Q: How does an antibody grip a loop-rich site that mixes positive charges, aromatic rings and exposed backbone? The target is the bacterial endolytic peptidoglycan transglycosylase RlpA.

Target sequence: MKNLLITLVTMTATMTTAVSAHANIASWYGGKFHGKRTASGEIFNQHGLTVASNTHKLGSKLKVTNRANGKSVIVRVTDRGGFAKYGRTLDLSKGAFQKIASLGTGAIKVDIEKLH

Starting antibody Fv: VH: QVQLVQSGAEVKKPGSSVKVSCKASGGIISKLVISWVRQAPGQGLEWMGWILALAERTNYAQKFQGRVIITADESSNTAYMELNSLKSEDTAVYYCAKDNFDFSSGSDHDDSGYFDIWGQGTMVTVSS VL: DIVLTQTPLSLPVSLGDQASISCRSSQSLVDSDGNINLHWYLQKPGQSPKLLIYKASNRFSGVPDRFSGSGSGTDFTLKISRVEAEDLGVYFCSQDLQDKPSTFGAGTKLELK

Here is the predicted structure of the unmutated complex.
Amino acid sequence: MKNLLITLVTMTATMTTAVSAHANIASWYGGKFHGKRTASGEIFNQHGLTVASNTHKLGSKLKVTNRANGKSVIVRVTDRGGFAKYGRTLDLSKGAFQKIASLGTGAIKVDIEKLH
Amino acid sequence: QVQLVQSGAEVKKPGSSVKVSCKASGGIISKLVISWVRQAPGQGLEWMGWILALAERTNYAQKFQGRVIITADESSNTAYMELNSLKSEDTAVYYCAKDNFDFSSGSDHDDSGYFDIWGQGTMVTVSS
Amino acid sequence: DIVLTQTPLSLPVSLGDQASISCRSSQSLVDSDGNINLHWYLQKPGQSPKLLIYKASNRFSGVPDRFSGSGSGTDFTLKISRVEAEDLGVYFCSQDLQDKPSTFGAGTKLELK
Repeated sequence: MKNLLITLVTMTATMTTAVSAHANIASWYGGKFHGKRTASGEIFNQHGLTVASNTHKLGSKLKVTNRANGKSVIVRVTDRGGFAKYGRTLDLSKGAFQKIASLGTGAIKVDIEKLH
Repeated sequence: QVQLVQSGAEVKKPGSSVKVSCKASGGIISKLVISWVRQAPGQGLEWMGWILALAERTNYAQKFQGRVIITADESSNTAYMELNSLKSEDTAVYYCAKDNFDFSSGSDHDDSGYFDIWGQGTMVTVSS
Repeated sequence: DIVLTQTPLSLPVSLGDQASISCRSSQSLVDSDGNINLHWYLQKPGQSPKLLIYKASNRFSGVPDRFSGSGSGTDFTLKISRVEAEDLGVYFCSQDLQDKPSTFGAGTKLELK
């Protein structure tokens, strides 16, 4: 591992430590959960533009960009889930994931921009 | 279906290291969660750690922290477990096992770590 | 670490018997989504373990319906309604509660009387 704690510096003698060197990973969920209640209380529509996140506030909007192809989708955070154990950052609705990747890809590296 | 094939048995001296390979077929190693589990003769199962190479993450059981290194090589579709500073109590069969979680299809919010596919095991004997 | 205690450690049976194996966890295995993170494996002599039951009660593909699992929280049971020769071996419970290291019970050897 190599990352230093960055305090900016000035000089170089900075140490960097990666507080989180892990990539942001998005997967998708769908049909099995279609019609079921989410953590926000709304009913999950797999074709909508929504996302489960354990760190972003319910109701917030995120711009999620697929790093491999540059495609983006804007999603609303509606749900939580037990998907952080293996480093997943987001679980996109099927419809949202399809905007930026083939479903058969399963999971992708993403950039996440919180919108306000 | 995913299959996991491990390298052959090894005999090692105390203080040395061993590196066991686990080659995947029917799946892409970087999209799988691969755990290593060992079993000393006549004993139960002991989880050592896992890797998910897509996320660049590993997790090691505290007992093995500092002695075990789990890696994956995407070009050969192979995961590896290296155990250093071997002692006689490290004599065991070492298994790689695939977690049910698989990035190649949609998830169900569920990072449950039950092992649905196991390698055939690699006997490592540590003796003076 | 979460401790799983299996009883009995040895279970002698005759073919055709019912068999019942207990696994008790040192803490609840129910996660915040309501999933029960307890699983059962069978290891036949000379073989790798094979998954039988996941999430307490779900039979894995190809597992005969004479196997059933039950329980929630801390107390779990695996039952075999009519033991067959192919069922002999060592049964392990395991847990993978989120954010905890995976652990296994010590095993229950199902063997002929």

A: Burying polar groups strips away their water, so a binder must offer them new partners while fitting the nonpolar surface nearby. Every structure and binding effect here is computed, not measured. H: and L: mark the binder's heavy and light chains, each numbered sequentially, and unprefixed residues are the target's. Each round builds on the best design so far, the template.

Q: Do H:R57D and H:S104G leave binding unchanged?

A: No, predicted binding goes down. In the template, H:Arg57 lies against His22 and Gly87, while H:Ser104 grazes Gly104 and Gly106. The variant cannot be placed reliably, so contacts cannot say whether the reversed charge or the more flexible glycine is responsible.

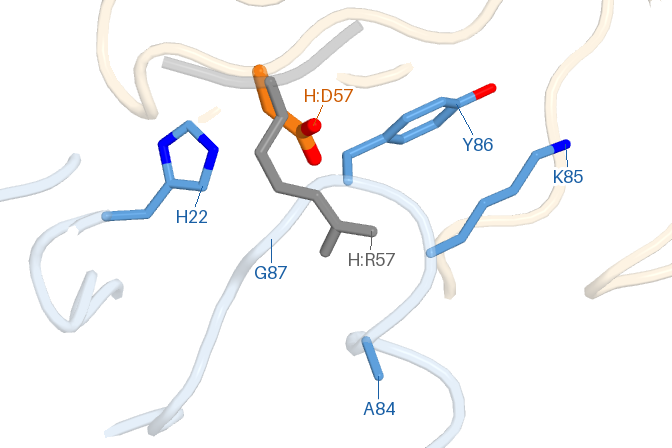
H:R57D is shown near His22, Tyr86 and Gly87, with the old side chain gray, the new one orange and target residues blue. Dashes in these pictures mark polar contacts in a single prediction; the text counts only contacts that most of the models share.

Q: Is binding diminished with H:L54F and H:D111E?

A: No, it is predicted to be enhanced, and both enter the template. H:Leu54 in CDR-H2 rests on Ala107, whereas the larger phenylalanine also reaches Ile25, Ile108 and Lys109. In CDR-H3, H:Glu111 retains the aspartate's salt bridge to Arg88 and hydrogen bonds to the Ala84 and Lys85 backbone. Broader packing may outweigh losses such as the H:Glu56 salt bridge to Lys109, though neither replacement is tested alone.

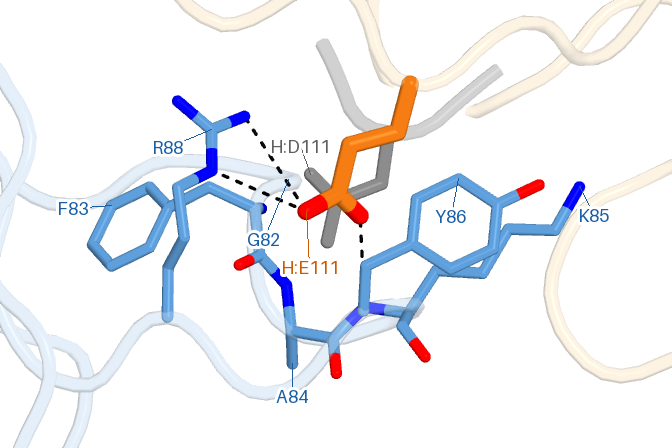
H:D111E is shown with Gly82 through Tyr86 and Arg88.

Q: Is the variant with H:S105V and L:Q98S predicted to be the better binder?

A: Yes, predicted better, and both carry forward. H:Ser105 has no stable contact, and valine only brushes Trp28 and Gly106. L:Ser98 skims Lys85, as the glutamine does. Elsewhere H:Arg57 gains contact with Tyr86, but these small changes do not clearly explain the improvement.

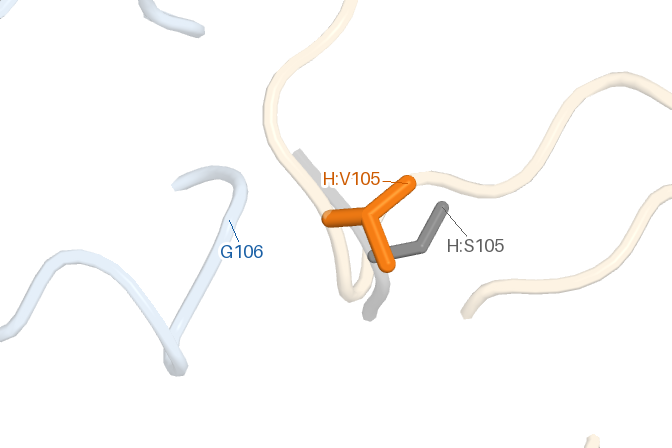
H:S105V is shown beside Gly106.

Q: Would H:S104A and H:D110E be worth keeping?

A: No, modelled binding declines. Alanine, like serine, only skirts Gly104 through Gly106. H:Glu110 trades the aspartate's faint contact with Arg88 for a salt bridge to Lys32, while H:Arg57 leaves Tyr86. An added salt bridge need not help, perhaps because water already serves those charges well.

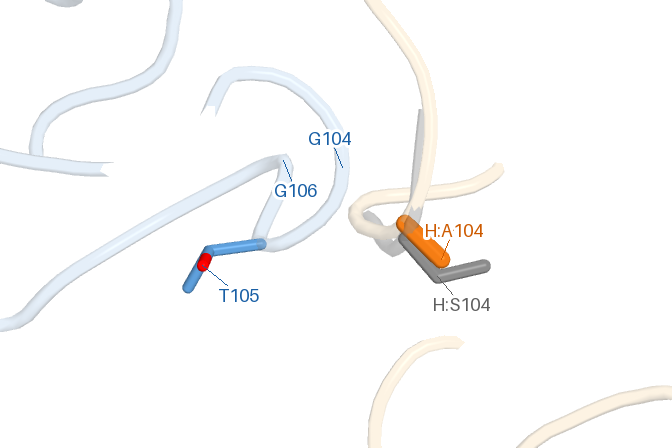
H:S104A is shown with Gly104, Thr105 and Gly106.

Q: True or false: relative to the template, H:K31F with H:F103Y would favor binding.

A: False; the pair is predicted to disfavor it. H:Lys31 hydrogen-bonds to the Thr105 backbone, whereas phenylalanine finds no lasting partner. H:Tyr103 keeps the ring's contacts with Ile25, Arg88 and Ala107 and bonds to the Tyr86 backbone, but loses the main-chain bond to Ala107. The H:Asp108 salt bridge to Lys32 also goes, so lost polar pairing is a plausible cause.

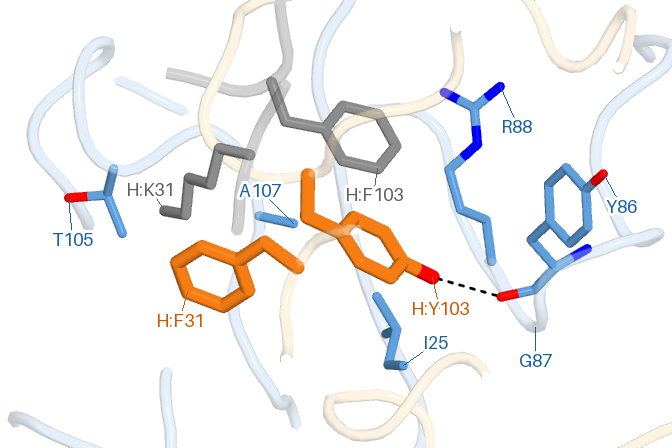
H:F103Y and H:K31F are shown with Ile25, Tyr86, Arg88, Thr105 and Ala107.

Q: Does binding stay the same with H:F54R and L:D96V?

A: No, predicted binding falls sharply. H:Arg54 turns to Thr105, abandoning the phenylalanine's patch of Ile25 and Ala107 through Lys109. L:Val96 still meets Lys85 but cannot form the aspartate's salt bridge. Each replacement seems mismatched, one putting charge at a largely nonpolar contact and the other removing it beside a lysine.

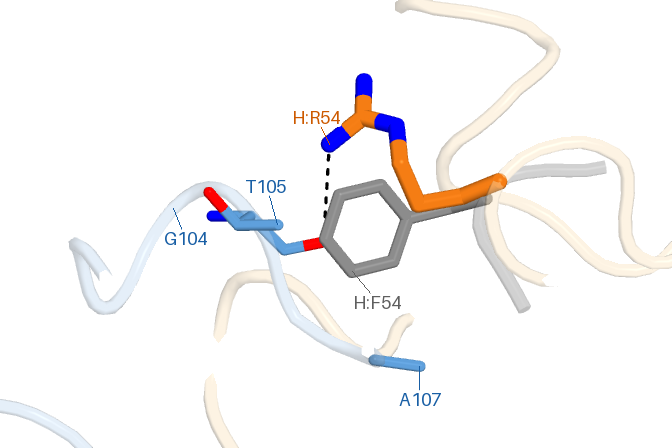
H:F54R is shown near Gly104, Thr105 and Ala107, with the old binder laid onto the new pose.

Q: Do H:G106Y and H:H109Y diminish binding?

A: Yes, it is predicted to diminish. H:Tyr106 leans on Trp28, which glycine hardly reaches. However, H:His109 nestles among Tyr29, Gly81 and Phe83, hydrogen-bonding to Asp91 and the Arg80 backbone, whereas H:Tyr109 makes only a backbone bond to Arg88. Tyrosine may be too large for that niche.

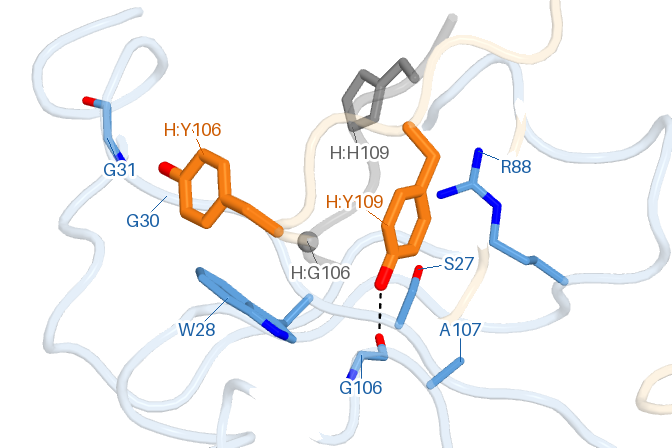
H:H109Y and H:G106Y are shown near Trp28 and Arg88, with the old binder laid onto the new pose.

Q: Are H:F54Y and H:R57T predicted to make a better binder?

A: No, predicted worse. H:Tyr54 preserves the phenylalanine's packing and hydrogen-bonds to the Ala107 and Lys109 backbone. The short H:Thr57 scarcely reaches Tyr86 and Gly87, where arginine makes firm contact. That loss may be the cost, although burying the tyrosine hydroxyl could also carry one.

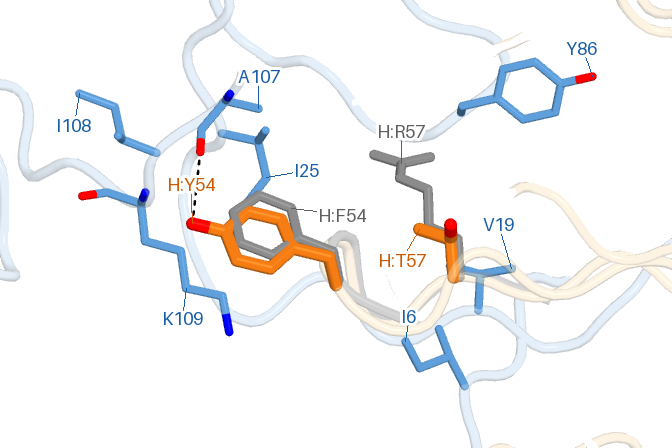
H:F54Y and H:R57T are shown with Ile25, Tyr86 and Ala107 through Lys109, the old binder overlaid on the new pose.

Q: If H:F101D and L:N37Y were adopted, would they be worth keeping?

A: Yes, computed binding improves, and both join the template. H:Phe101 lies against Tyr86 and Arg88; aspartate keeps the tyrosine contact and forms a salt bridge with the arginine. H:Asp99 and H:Phe103 also settle against Tyr86, while H:Arg57 leaves it. Neither L:Asn37 nor L:Tyr37 holds a target contact, so charge pairing is the likelier explanation, though an indirect light-chain effect remains possible.

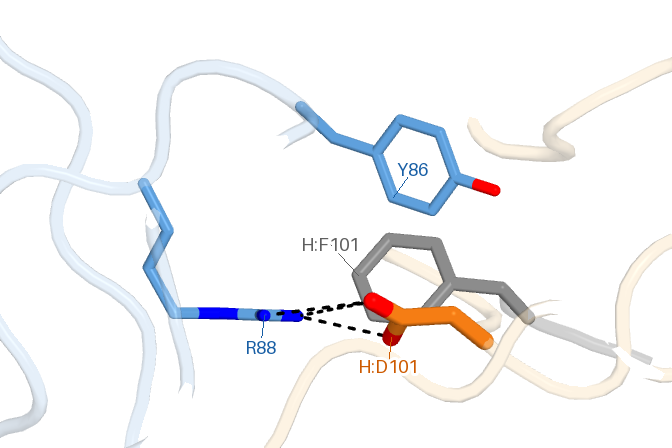
H:F101D is shown with Tyr86 and Arg88.

Q: True or false: H:R57Y with H:F103G would favor binding.

A: False; the prediction is far worse, and no dependable pose emerges. In the template, H:Arg57 meets His22 and Gly87, and H:Phe103 spans Ile25, Tyr86, Arg88 and Ala107. Glycine removes that ring and may loosen CDR-H3, but its share of the loss is unknown.

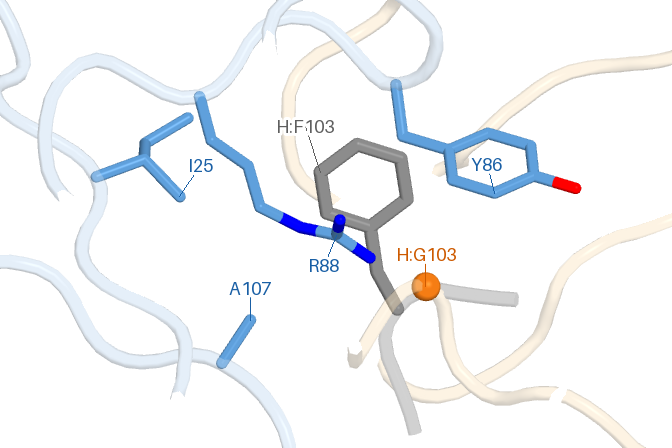
H:F103G is shown with Ile25, Tyr86, Arg88 and Ala107.

Q: Do H:A55K and H:G106A leave binding as it is?

A: No, predicted binding drops steeply. Both original residues make only glancing contact. H:Lys55 now reaches Ile25 and bonds to the Gly87 backbone, and H:Ala106 meets Trp28. Yet H:Arg57 loses Gly87, H:Asp110 loses Gly82 and H:Glu111 loses Phe83. The added bulk may displace neighbors, and lysine may sit poorly on this basic surface.

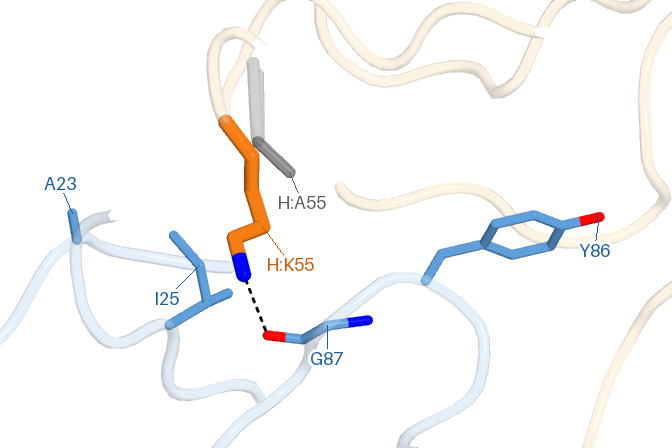
H:A55K is shown with Ala23, Ile25, Tyr86 and Gly87.

Q: Is binding diminished in the variant with H:V33L and H:D99R?

A: Yes, greatly so in the prediction. H:Leu33 touches Tyr86 just as valine does. H:Arg99 also stays against Tyr86, but loses the aspartate's hydrogen bond to it and brings positive charge close to Lys85. Repulsion is a reasonable inference, without excluding a cost from the larger leucine.

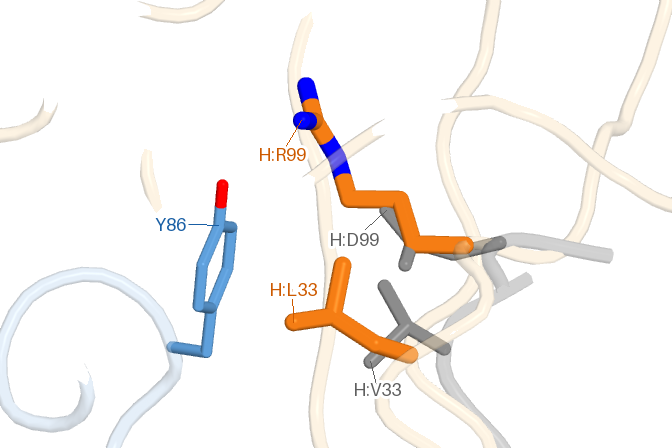
H:D99R and H:V33L are shown beside Tyr86.

Q: Is the variant with H:D101L and H:H109S expected to bind better?

A: No, it is predicted to be much worse. H:Leu101 keeps contact with Tyr86 but forfeits the Arg88 salt bridge. H:Ser109 holds nothing steadily, whereas histidine fits against Tyr29 and Phe33 and bonds to Asp79, Asp91 and the backbone of Arg80 and Gly82. Both losses probably contribute.

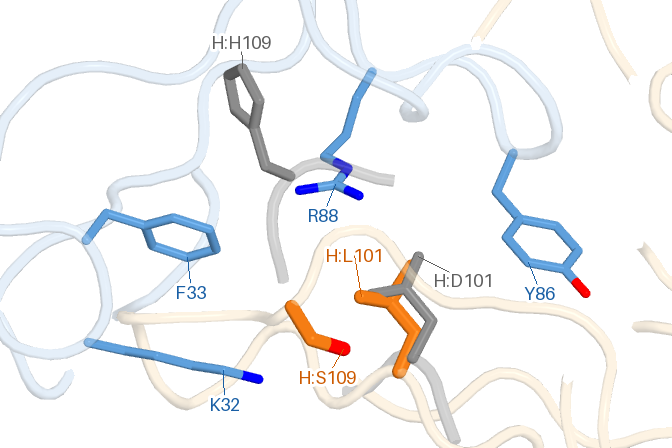
H:H109S and H:D101L are shown with Lys32, Phe33, Tyr86 and Arg88, the old binder overlaid on the new pose.

Q: Would H:S104F and H:E111W be worth adopting?

A: No, modelled binding declines severely. H:Phe104 gains contact with Ala107, beyond the serine's light touch nearby. H:Trp111 lies against Gly82, Phe83, Arg88 and Asp91, but lacks the glutamate's Arg88 salt bridge and its bonds to the backbone of Ala84 through Tyr86. The pose shifts, and H:Lys31 loses its hydrogen bonds, suggesting that bulk cannot substitute for this polar fit.

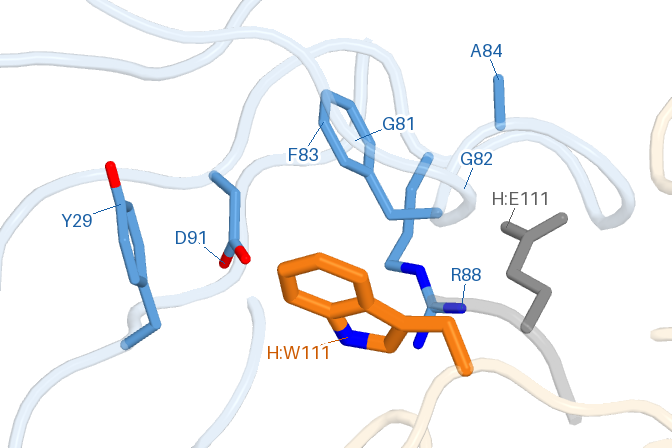
H:E111W is shown with Tyr29, Gly82, Phe83, Arg88 and Asp91.

Q: True or false: H:R57P with H:G113A would favor binding.

A: False; the pair is predicted to disfavor it strongly. In the template, H:Arg57 meets His22 and Gly87, and H:Gly113 brushes Lys85 and Tyr86. Both replacements restrict the backbone and might distort their loops, but without a trustworthy pose this is conjecture.

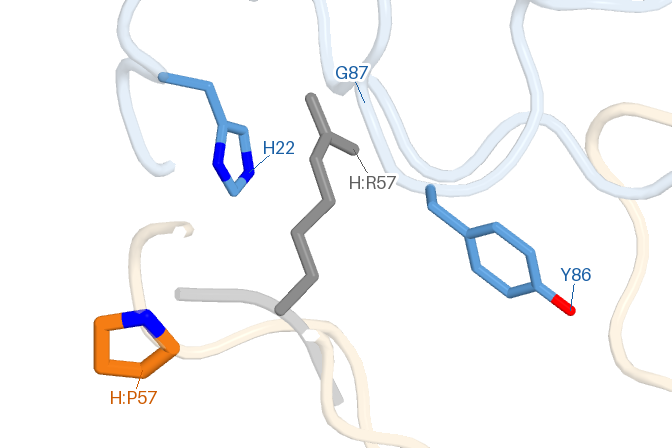
H:R57P is shown with His22, Tyr86 and Gly87.

Q: Which design is best overall?

A: The template carrying H:L54F, H:F101D, H:S105V, H:D111E, L:N37Y and L:Q98S. It is predicted to bind far better than the start, with a confidently modelled interface.

Final sequence: VH: QVQLVQSGAEVKKPGSSVKVSCKASGGIISKLVISWVRQAPGQGLEWMGWILAFAERTNYAQKFQGRVIITADESSNTAYMELNSLKSEDTAVYYCAKDNDDFSVGSDHDESGYFDIWGQGTMVTVSS VL: DIVLTQTPLSLPVSLGDQASISCRSSQSLVDSDGNIYLHWYLQKPGQSPKLLIYKASNRFSGVPDRFSGSGSGTDFTLKISRVEAEDLGVYFCSQDLSDKPSTFGAGTKLELK

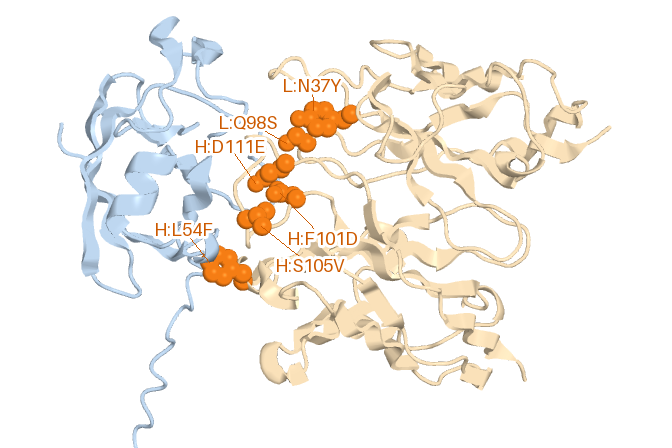
The whole complex shows the target pale blue, the binder pale orange and side chains that differ from the start as orange spheres.

Q: What does this target want from a binder?

A: The predictions favor acids facing its basic residues: H:Asp101 and H:Glu111 at Arg88, L:Asp96 at Lys85 and H:Asp108 at Lys32. They favor phenylalanines at H:54 and H:103 over Ile25 and Ala107, with H:Val33, H:Trp50, H:Leu52 and the hydrogen-bonding H:Asp99 around Tyr86. H:His109 supplies a compact polar ring near Asp79 and Asp91, while H:Lys31, H:Ser107 and H:Glu111 pair with exposed backbone.

They argue against new positive charge at H:54, H:55 or H:99, a bulky aromatic at H:111, and giving up H:Arg57, H:Phe103 or H:His109. Because replacements come in pairs, these preferences are inferences, but extra contacts often fail to improve predicted binding when established polar ones are lost.